# A nanobody interface with Ferrovibrio hemerythrin

## The starting complex

The starting design is a nanobody of 121 residues that lies across a helical face of hemerythrin from Ferrovibrio sp., with its CDR3 reaching over an adjoining loop to a strand. All structures here are computed, and every verdict that a mutation helps, harms or spares binding is likewise a calculation, not a measurement.

Target sequence: MNSMTMCRCATLETIDVRFLAQGIRNALILGNTVRLMPGQAFLFVSDRDPKPFFYQLKNGFPGIFRWDYLGQGPDIWQICITRIAT

Starting nanobody sequence: QVQLQESGGGVVGPGGSLRLACAFSGRTSSVLAVAWFRQTPGEERDFVAAILRRSGITSYGDFVEGRFTITRDNAKNTVNLQMNFLKPEDTADYYCAAGARRSRSSTEDYWGQGTQVTVSS

This is the structural model for those sequences.
């Protein structure tokens, strides 16, 4: 049984949303988030801090997802979203 | 490369309905999501709705308030926007856009030319 770690997040599917219109990037991030099975994760790359989406997850799905910044800008933001096994 | 063509715009009275269609072609297997945006002169583009190609998961802009429904037909490479209970403030150019993979880890969007929706009182 493989354990999930922050390092393993970097080997998962990556979705680079930097060149996508905001509505499209929000849809892709949300859609990939809500279909995660417990213990699964994906990585996305953004050109800005996606803090509004973080609050959307925190408010809408409290305790279900873990949000990890792997890169914190200023030009390239890398975020790993993990569904916590609960 | 993905090409998109909108259709279905027109003039309708308040409370009326219109159905917009977006046909996409080219490297269609690379398309991850299709979305509608709208724009009035002098304003920024507003997000209307999006649908993910494989999962069918949808999202809508706050102003939609349950009045619009986005659906997809993956076999025909089309996405439709059913617009009901139209208001004068829905008057805008409506654009279809696709978010598509360019490489294993990169994506970019592609846009149609737009279709005008006019809701006249």

Residues are numbered sequentially along each chain, not by an antibody scheme. In CDR1, Leu32 and Ala33 rest on the target's Leu28, and Ala35 on its Ile24. Framework residues Phe37, Phe47 and Trp111 together cover the target's Ala21, Gly23 and Ile24, while Leu52 and Ile57 of CDR2 lie along its Ala27, Gly31 and Val34. In CDR3, Arg101 forms a salt bridge with the target's Glu13. Thr107 and Asp109 both touch the target's Leu20 and hydrogen bond to its backbone at Asp16 and Ala21, respectively.

Each mutant is made from, and compared with, the best design so far, called the parent sequence.

## CDR3 along the strand and loop

Alanine in place of Thr107 is predicted to improve binding. Like threonine, alanine touches the target's Leu20, and it bonds to the target's Asp16 from backbone to backbone, which requires no hydroxyl. The binder's Asp109 gains a backbone hydrogen bond with the target's Phe19, although Ile57 leaves the target's Gly31. A small, unbranched side chain may let CDR3 settle more easily against the target. This mutant becomes the parent sequence.

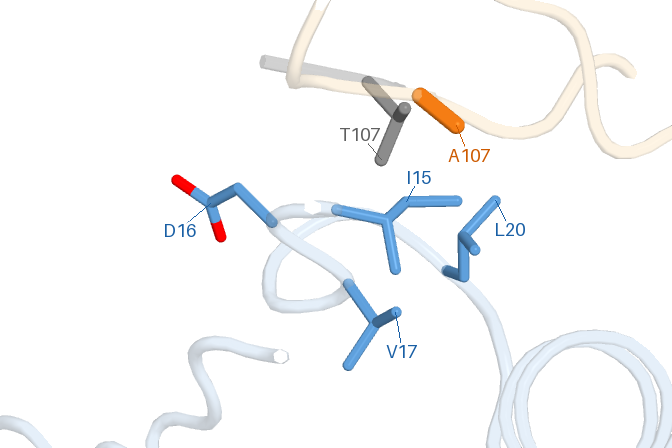
Alanine in place of Thr107 near the target's Ile15, Asp16, Val17 and Leu20, with the old side chain gray, the new one orange and target residues blue. These views use one predicted model apiece and draw its polar contacts as dashes; the text counts only contacts that most of the models share.

With serine in place of Gly99 and asparagine in place of Ser105, the mutant comes out behind in the prediction. Gly99 only grazes the target's Leu20 and Ile24, whereas serine leans on Leu20 and hydrogen bonds to the backbone of the target's Ala21. Asn105, however, merely brushes the target's Phe19, giving up the contact with Thr14 and the backbone bond with Asp16. The nanobody shifts, taking its Leu32 and Ala33 from the target's Leu28 toward Leu20 and its Phe37 off Ala21. The new contacts apparently do not repay this displacement, which cannot be assigned to either mutation alone.

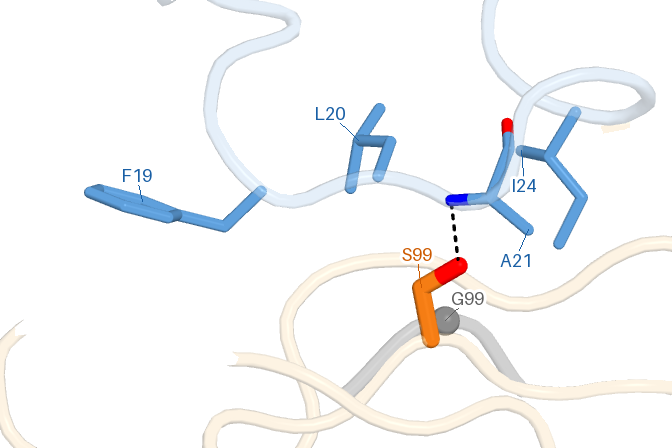
Serine in place of Gly99 near the target's Phe19, Leu20, Ala21 and Ile24, with the old binder laid onto the new pose.

## The surface facing Ile24 and Leu28

Valine in place of the binder's Ala35 is predicted to impair binding severely. It extends alanine's contact with the target's Ile24 to Gly23, and the binder's Ala97 and Ile57 pick up the target's Ile24 and Val34, respectively. Yet Ala33 and Leu52 both lose the target's Leu28, Asp109 loses its bond to the target's Phe19, and Arg101 approaches the like charge of the target's Arg35. The extra methyl groups probably act as a wedge between surfaces that already fit closely.

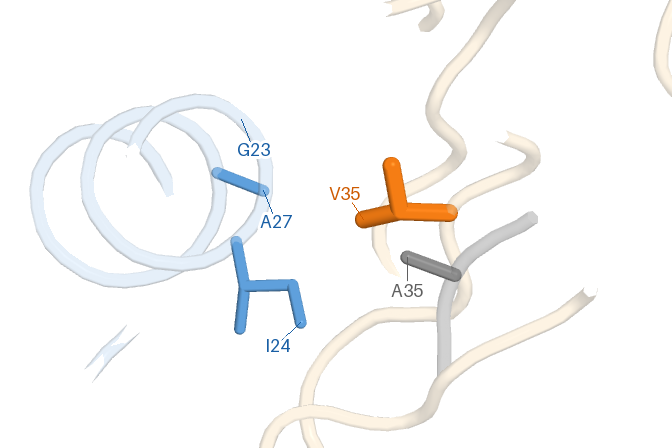
Valine in place of the binder's Ala35, with the target's Gly23, Ile24 and Ala27.

A large weakening of binding is predicted for isoleucine in place of Leu32. Leucine rests on the target's Leu28, while isoleucine lies against its Leu20 instead. The two side chains match in size and are similarly hydrophobic, so shape is the likely cause: isoleucine branches next to the backbone and may be unable to reach the helix in the same way.

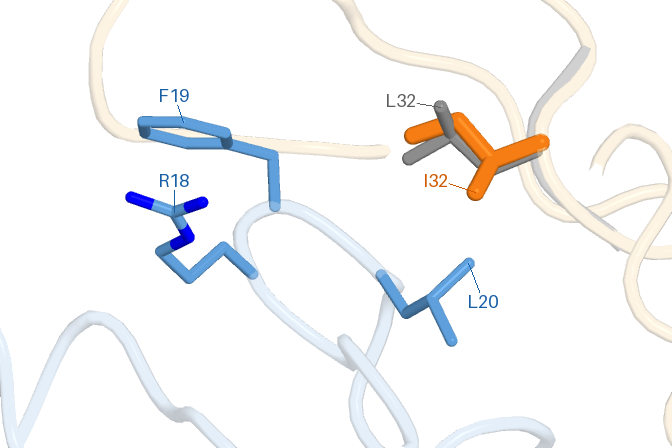
Isoleucine in place of Leu32 near the target's Arg18, Phe19 and Leu20, with the old binder laid onto the new pose.

Proline in place of Leu32 falls far behind in the prediction. No reliable placement on the target emerges, so there are no new contacts to interpret. Proline lacks leucine's reach toward the target's Leu28 and restricts the backbone, and either property could unsettle CDR1.

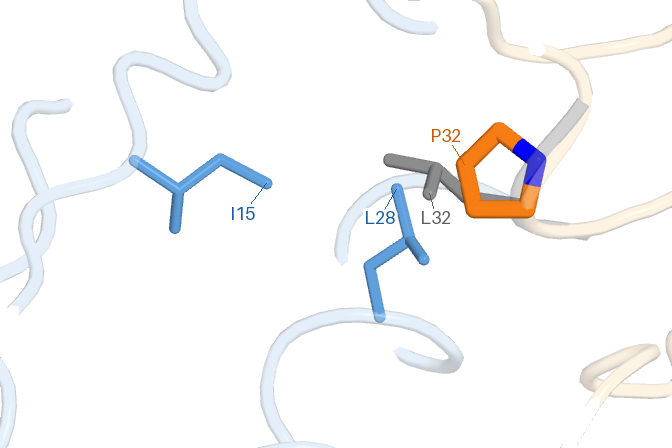
Proline in place of Leu32, laid onto the earlier design's pose beside the target's Ile15 and Leu28.

Valine in place of Ala97 is predicted to weaken binding. Alanine hardly reaches the target's Ile24 and valine makes proper contact with it, but the binder's Phe37 loses its own contact with that residue. As at position 35, added bulk near Ile24 seems to displace existing packing. The parent sequence still differs from the start only by Ala107.

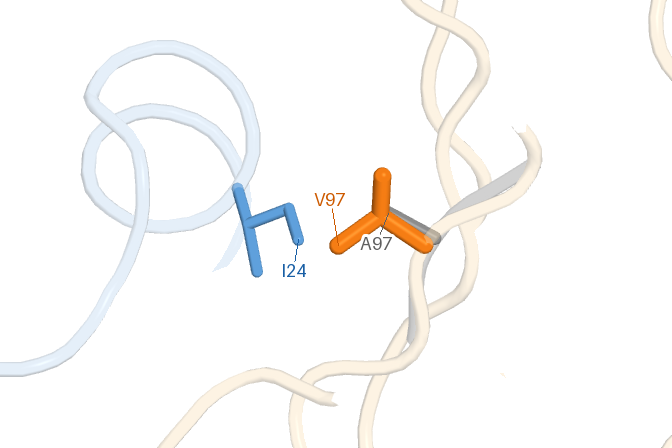
Valine in place of Ala97, beside the target's Ile24.

## The flanks formed by CDR2 and CDR3

The mutant with tyrosine in place of both Ser55 and Ser105 comes out ahead in the prediction. Ser55 has no lasting contact, whereas Tyr55 lies against the target's Arg35, whose long side chain and flat charged group are good partners for an aromatic ring. Tyr105 preserves serine's contact with the target's Thr14 and its backbone bond with Asp16. Elsewhere, Ile57 settles onto the target's Gly31 and Val34 and Arg101 bonds to the backbone of its Thr14, while Asp109 gives up the bond to its Phe19. The contact with Arg35 is a plausible source of the gain, but neither tyrosine is tested separately against serine. Both pass into the parent sequence.

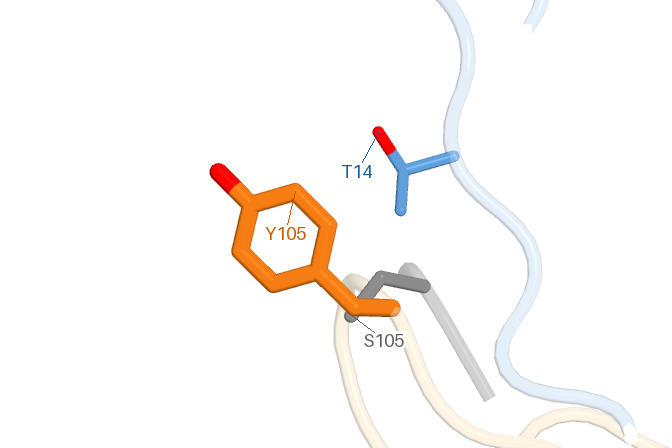
Tyrosine in place of Ser105, beside the target's Thr14.

Alanine in place of Glu108 leaves predicted binding essentially unchanged. Both side chains only skim the target's Phe19 and Leu20, which suggests that the carboxylate contributes little to the interface. The parent sequence keeps its glutamate.

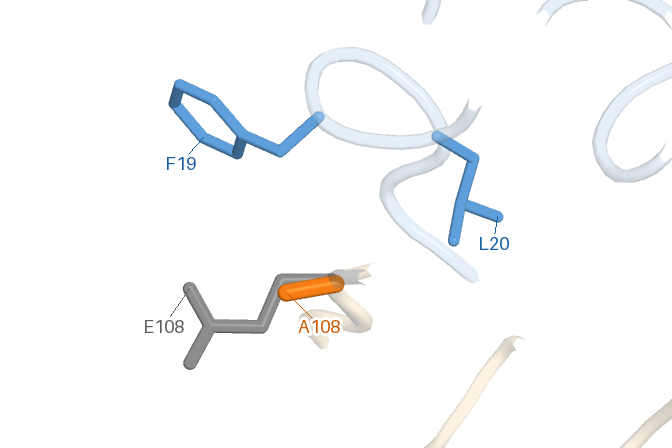
Alanine in place of Glu108, with the target's Phe19 and Leu20.

Leucine in place of Tyr105, together with glutamate in place of Asp109, is predicted to weaken binding greatly. The mutant has no dependable pose. In the parent sequence, these positions hold the target's strand at Thr14 and Asp16 and its loop at Leu20 and Ala21. Glutamate keeps the charge of aspartate but may be too long for the hydrogen bond to the Ala21 backbone, although the leucine could equally be responsible.

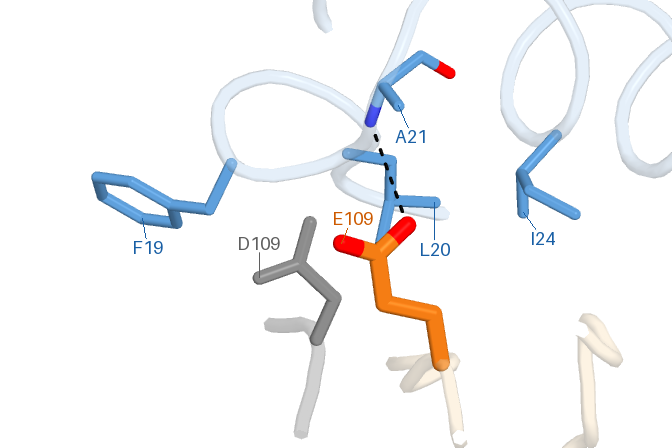
Glutamate in place of Asp109, with the target's Phe19, Leu20, Ala21 and Ile24.

With phenylalanine in place of Ala107, predicted binding is greatly impaired. The ring keeps alanine's contact with the target's Leu20 and adds Ile15 and Leu28, the backbone bond with Asp16 survives, and the binder's Arg102 meets the target's Phe19. Against this, Arg101 loses its bond to the target's Thr14 and Ile57 leaves its Gly31. The contacts alone hardly explain so large a loss, but crowding would be consistent with the preference for alanine over threonine here.

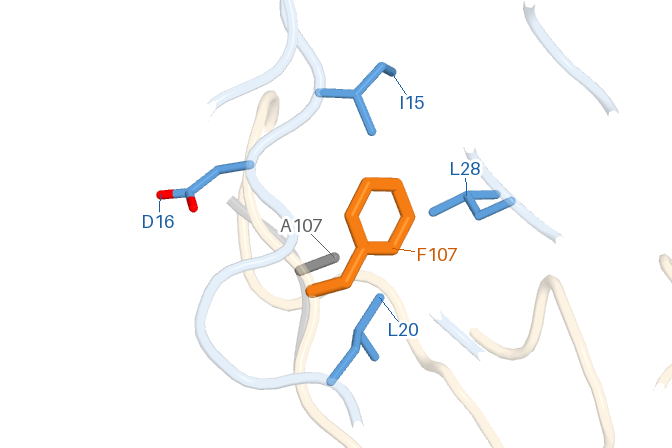
Phenylalanine in place of Ala107, with the target's Ile15, Asp16, Leu20 and Leu28.

## CDR2 and the helix near Arg35

Tryptophan in place of Arg53 is predicted to strengthen binding. Neither side chain maintains contact with the target, so the contacts do not account for the result. An effect on the conformation of CDR2, or the removal of a positive charge from a loop that faces the target's Arg35, is possible but conjectural. Trp53 joins Tyr55, Tyr105 and Ala107 in the parent sequence.

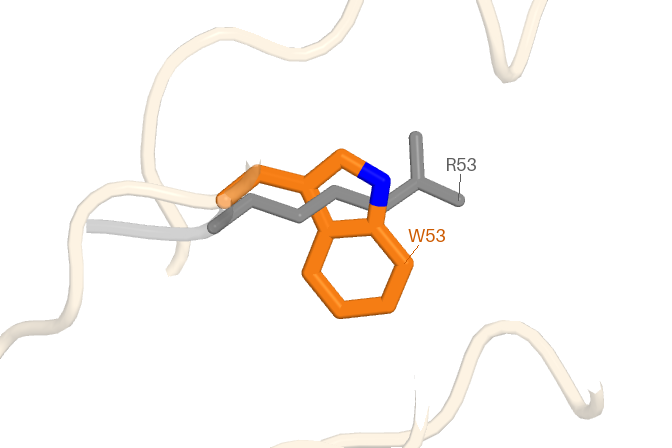
Tryptophan in place of Arg53, with no target residue close enough to be drawn.

The prediction is about level for tyrosine in place of Ile57. Isoleucine covers the target's Gly31, Val34 and Arg35, and tyrosine retains Gly31 and Val34 while exchanging Arg35 for Ala27 and Leu30. The binder's Asp109 gains packing against the target's Ala21, and Phe37 loses it at Gly23. This part of the helix appears to accept either an aliphatic or an aromatic cover, and isoleucine stays.

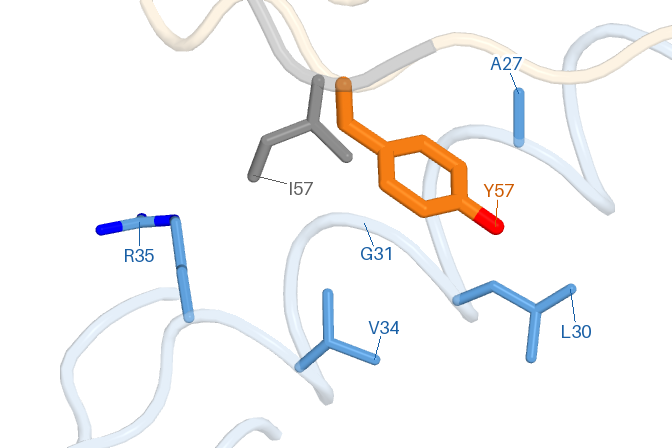
Tyrosine in place of Ile57, with the target's Ala27, Leu30, Gly31, Val34 and Arg35.

Glutamate in place of Tyr55 comes out far behind in the prediction. In the current parent sequence, tyrosine both lies against the target's Arg35 and hydrogen bonds to it. Glutamate also touches Arg35 and forms a salt bridge, but Ile57 loses the target's Gly31 and Val34, and Phe37 its Gly23. A salt bridge at the edge of an interface competes with water, and this one probably cannot replace a broad ring that also helps seat the neighboring residues.

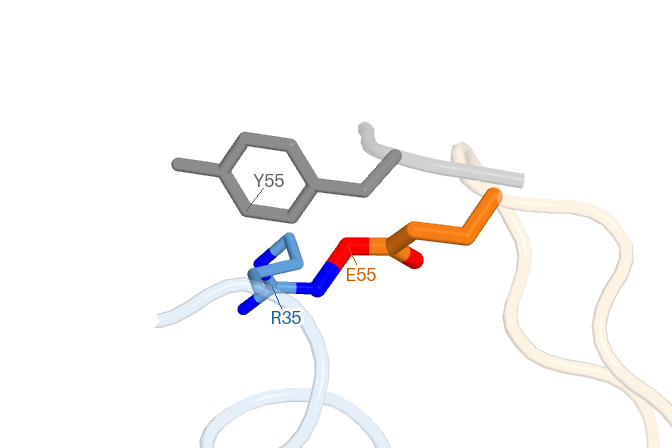
Glutamate in place of Tyr55, beside the target's Arg35.

## CDR3 and CDR1 around the strand and loop

Proline in place of Asp109 is predicted to impair binding sharply. Aspartate rests on the target's Leu20 and bonds to the backbone of its Ala21, whereas the mutant cannot be placed with confidence. Proline has no side-chain group for that bond and may also distort CDR3. Because this mutation stands alone, it shows that position 109 is sensitive in its own right.

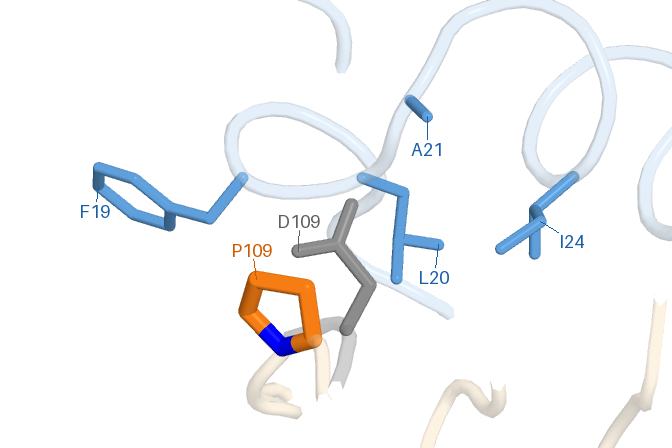
Proline in place of Asp109, laid onto the earlier design's pose near the target's Phe19, Leu20, Ala21 and Ile24.

Phenylalanine in place of Tyr105 makes no appreciable difference to predicted binding. The contact with the target's Thr14 and the backbone bond with its Asp16 both persist, so the tyrosine hydroxyl seems dispensable. The parent sequence retains tyrosine.

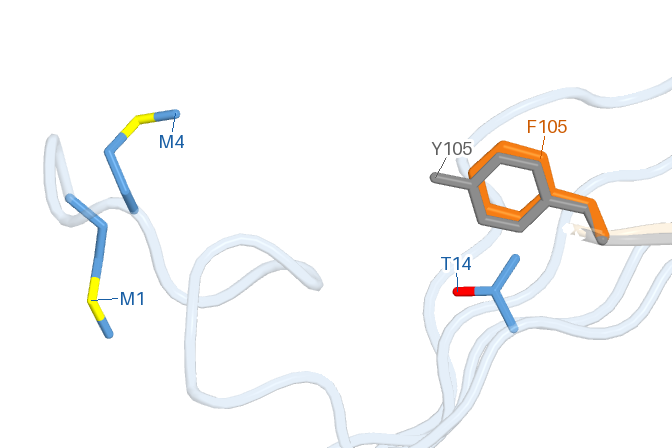
Phenylalanine in place of Tyr105, with the target's Met1, Met4 and Thr14.

For tryptophan in place of Leu32 combined with leucine in place of Asp109, the prediction is a steep loss of binding. No trustworthy pose is found. In the parent sequence, Leu32 now touches the target's Ile15 as well as its Leu28, a space that tryptophan may overfill. Leu109 resembles aspartate in outline but cannot make its side-chain bond to the target's Ala21. Either mutation could be enough.

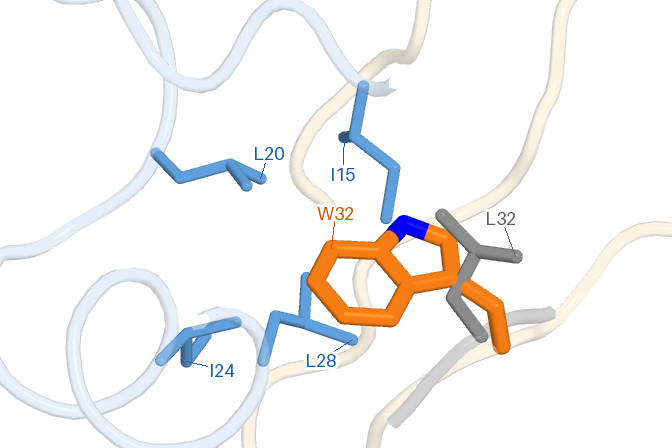
Tryptophan in place of Leu32, laid onto the earlier design's pose near the target's Ile15, Leu20, Ile24 and Leu28.

Leucine in place of Ala98, with isoleucine in place of Asp109, is predicted to weaken binding markedly. Again the complex has no well-defined arrangement. Ala98 only just reaches the target's Ile24, where added bulk has already fared poorly, and isoleucine removes the carboxylate that engages the target's loop. Their contributions cannot be separated.

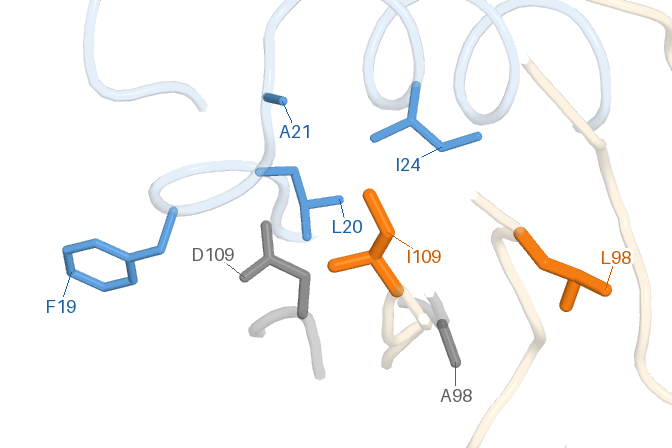
Isoleucine in place of Asp109 and leucine in place of Ala98, with the target's Phe19, Leu20, Ala21 and Ile24.

The mutant with phenylalanine in place of Ala107 and alanine in place of Glu108 ends far behind in the prediction. It yields no credible pose, whereas in the parent sequence Ala107 holds the target's Asp16 and Leu20 and Glu108 scarcely touches the target. On the preceding parent sequence, Phe107 alone was strongly unfavorable and Ala108 alone was neutral, making the ring the likelier cause. Trimming its neighbor does not rescue it.

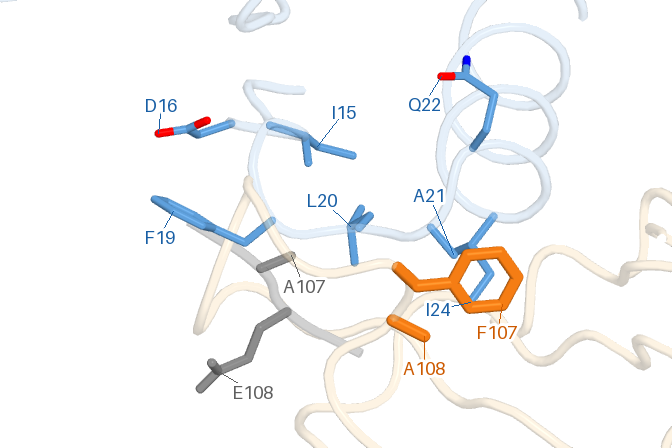
Phenylalanine in place of Ala107 and alanine in place of Glu108, laid onto the earlier design's pose near the target's Ile15, Asp16, Phe19, Leu20, Ala21, Gln22 and Ile24.

## The interface as a whole

The best design carries tryptophan in place of Arg53, tyrosine in place of Ser55 and Ser105, and alanine in place of Thr107. It is predicted to bind far better than the starting design, and its interface is modelled with confidence.

Final nanobody sequence: QVQLQESGGGVVGPGGSLRLACAFSGRTSSVLAVAWFRQTPGEERDFVAAILWRYGITSYGDFVEGRFTITRDNAKNTVNLQMNFLKPEDTADYYCAAGARRSRYSAEDYWGQGTQVTVSS

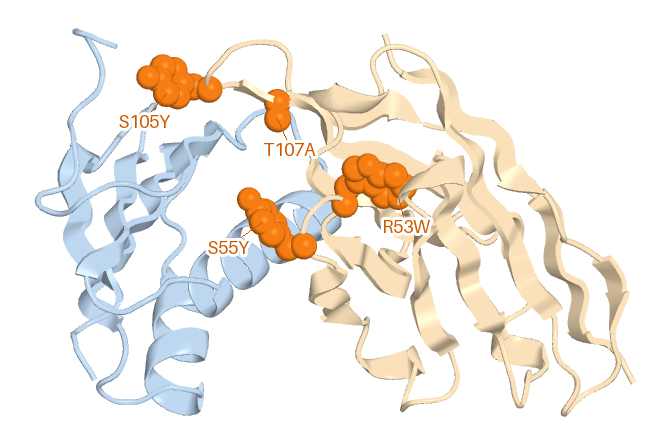
The whole final complex, with the target pale blue, the binder pale orange and the side chains that differ from the start as orange spheres.

The predictions favor a close hydrophobic fit over the target's Ile24 and Leu28. The binder supplies it with leucine at position 32, small alanines at 35 and 97, and the surrounding Ala33, Phe37, Phe47, Leu52 and Trp111. Toward the target's Arg35, they favor tyrosine over glutamate at position 55 and accept isoleucine or tyrosine at 57. Tryptophan is preferred to arginine at 53, for reasons the contacts leave open.

Along the target's strand and loop, the favored CDR3 pairs Arg101 with Glu13 and bonds to the backbone of Asp16 through positions 105 and 107. Either tyrosine or phenylalanine serves at 105, while 107 does best as alanine. Aspartate is best retained at 109, against the target's Leu20 and Ala21, since every mutant that replaces it fares much worse, although only proline is tested alone. The predictions argue against added bulk near the target's Ile24, a large ring at 107, reshaping of Leu32, and any new contact gained at the expense of the packing already in place.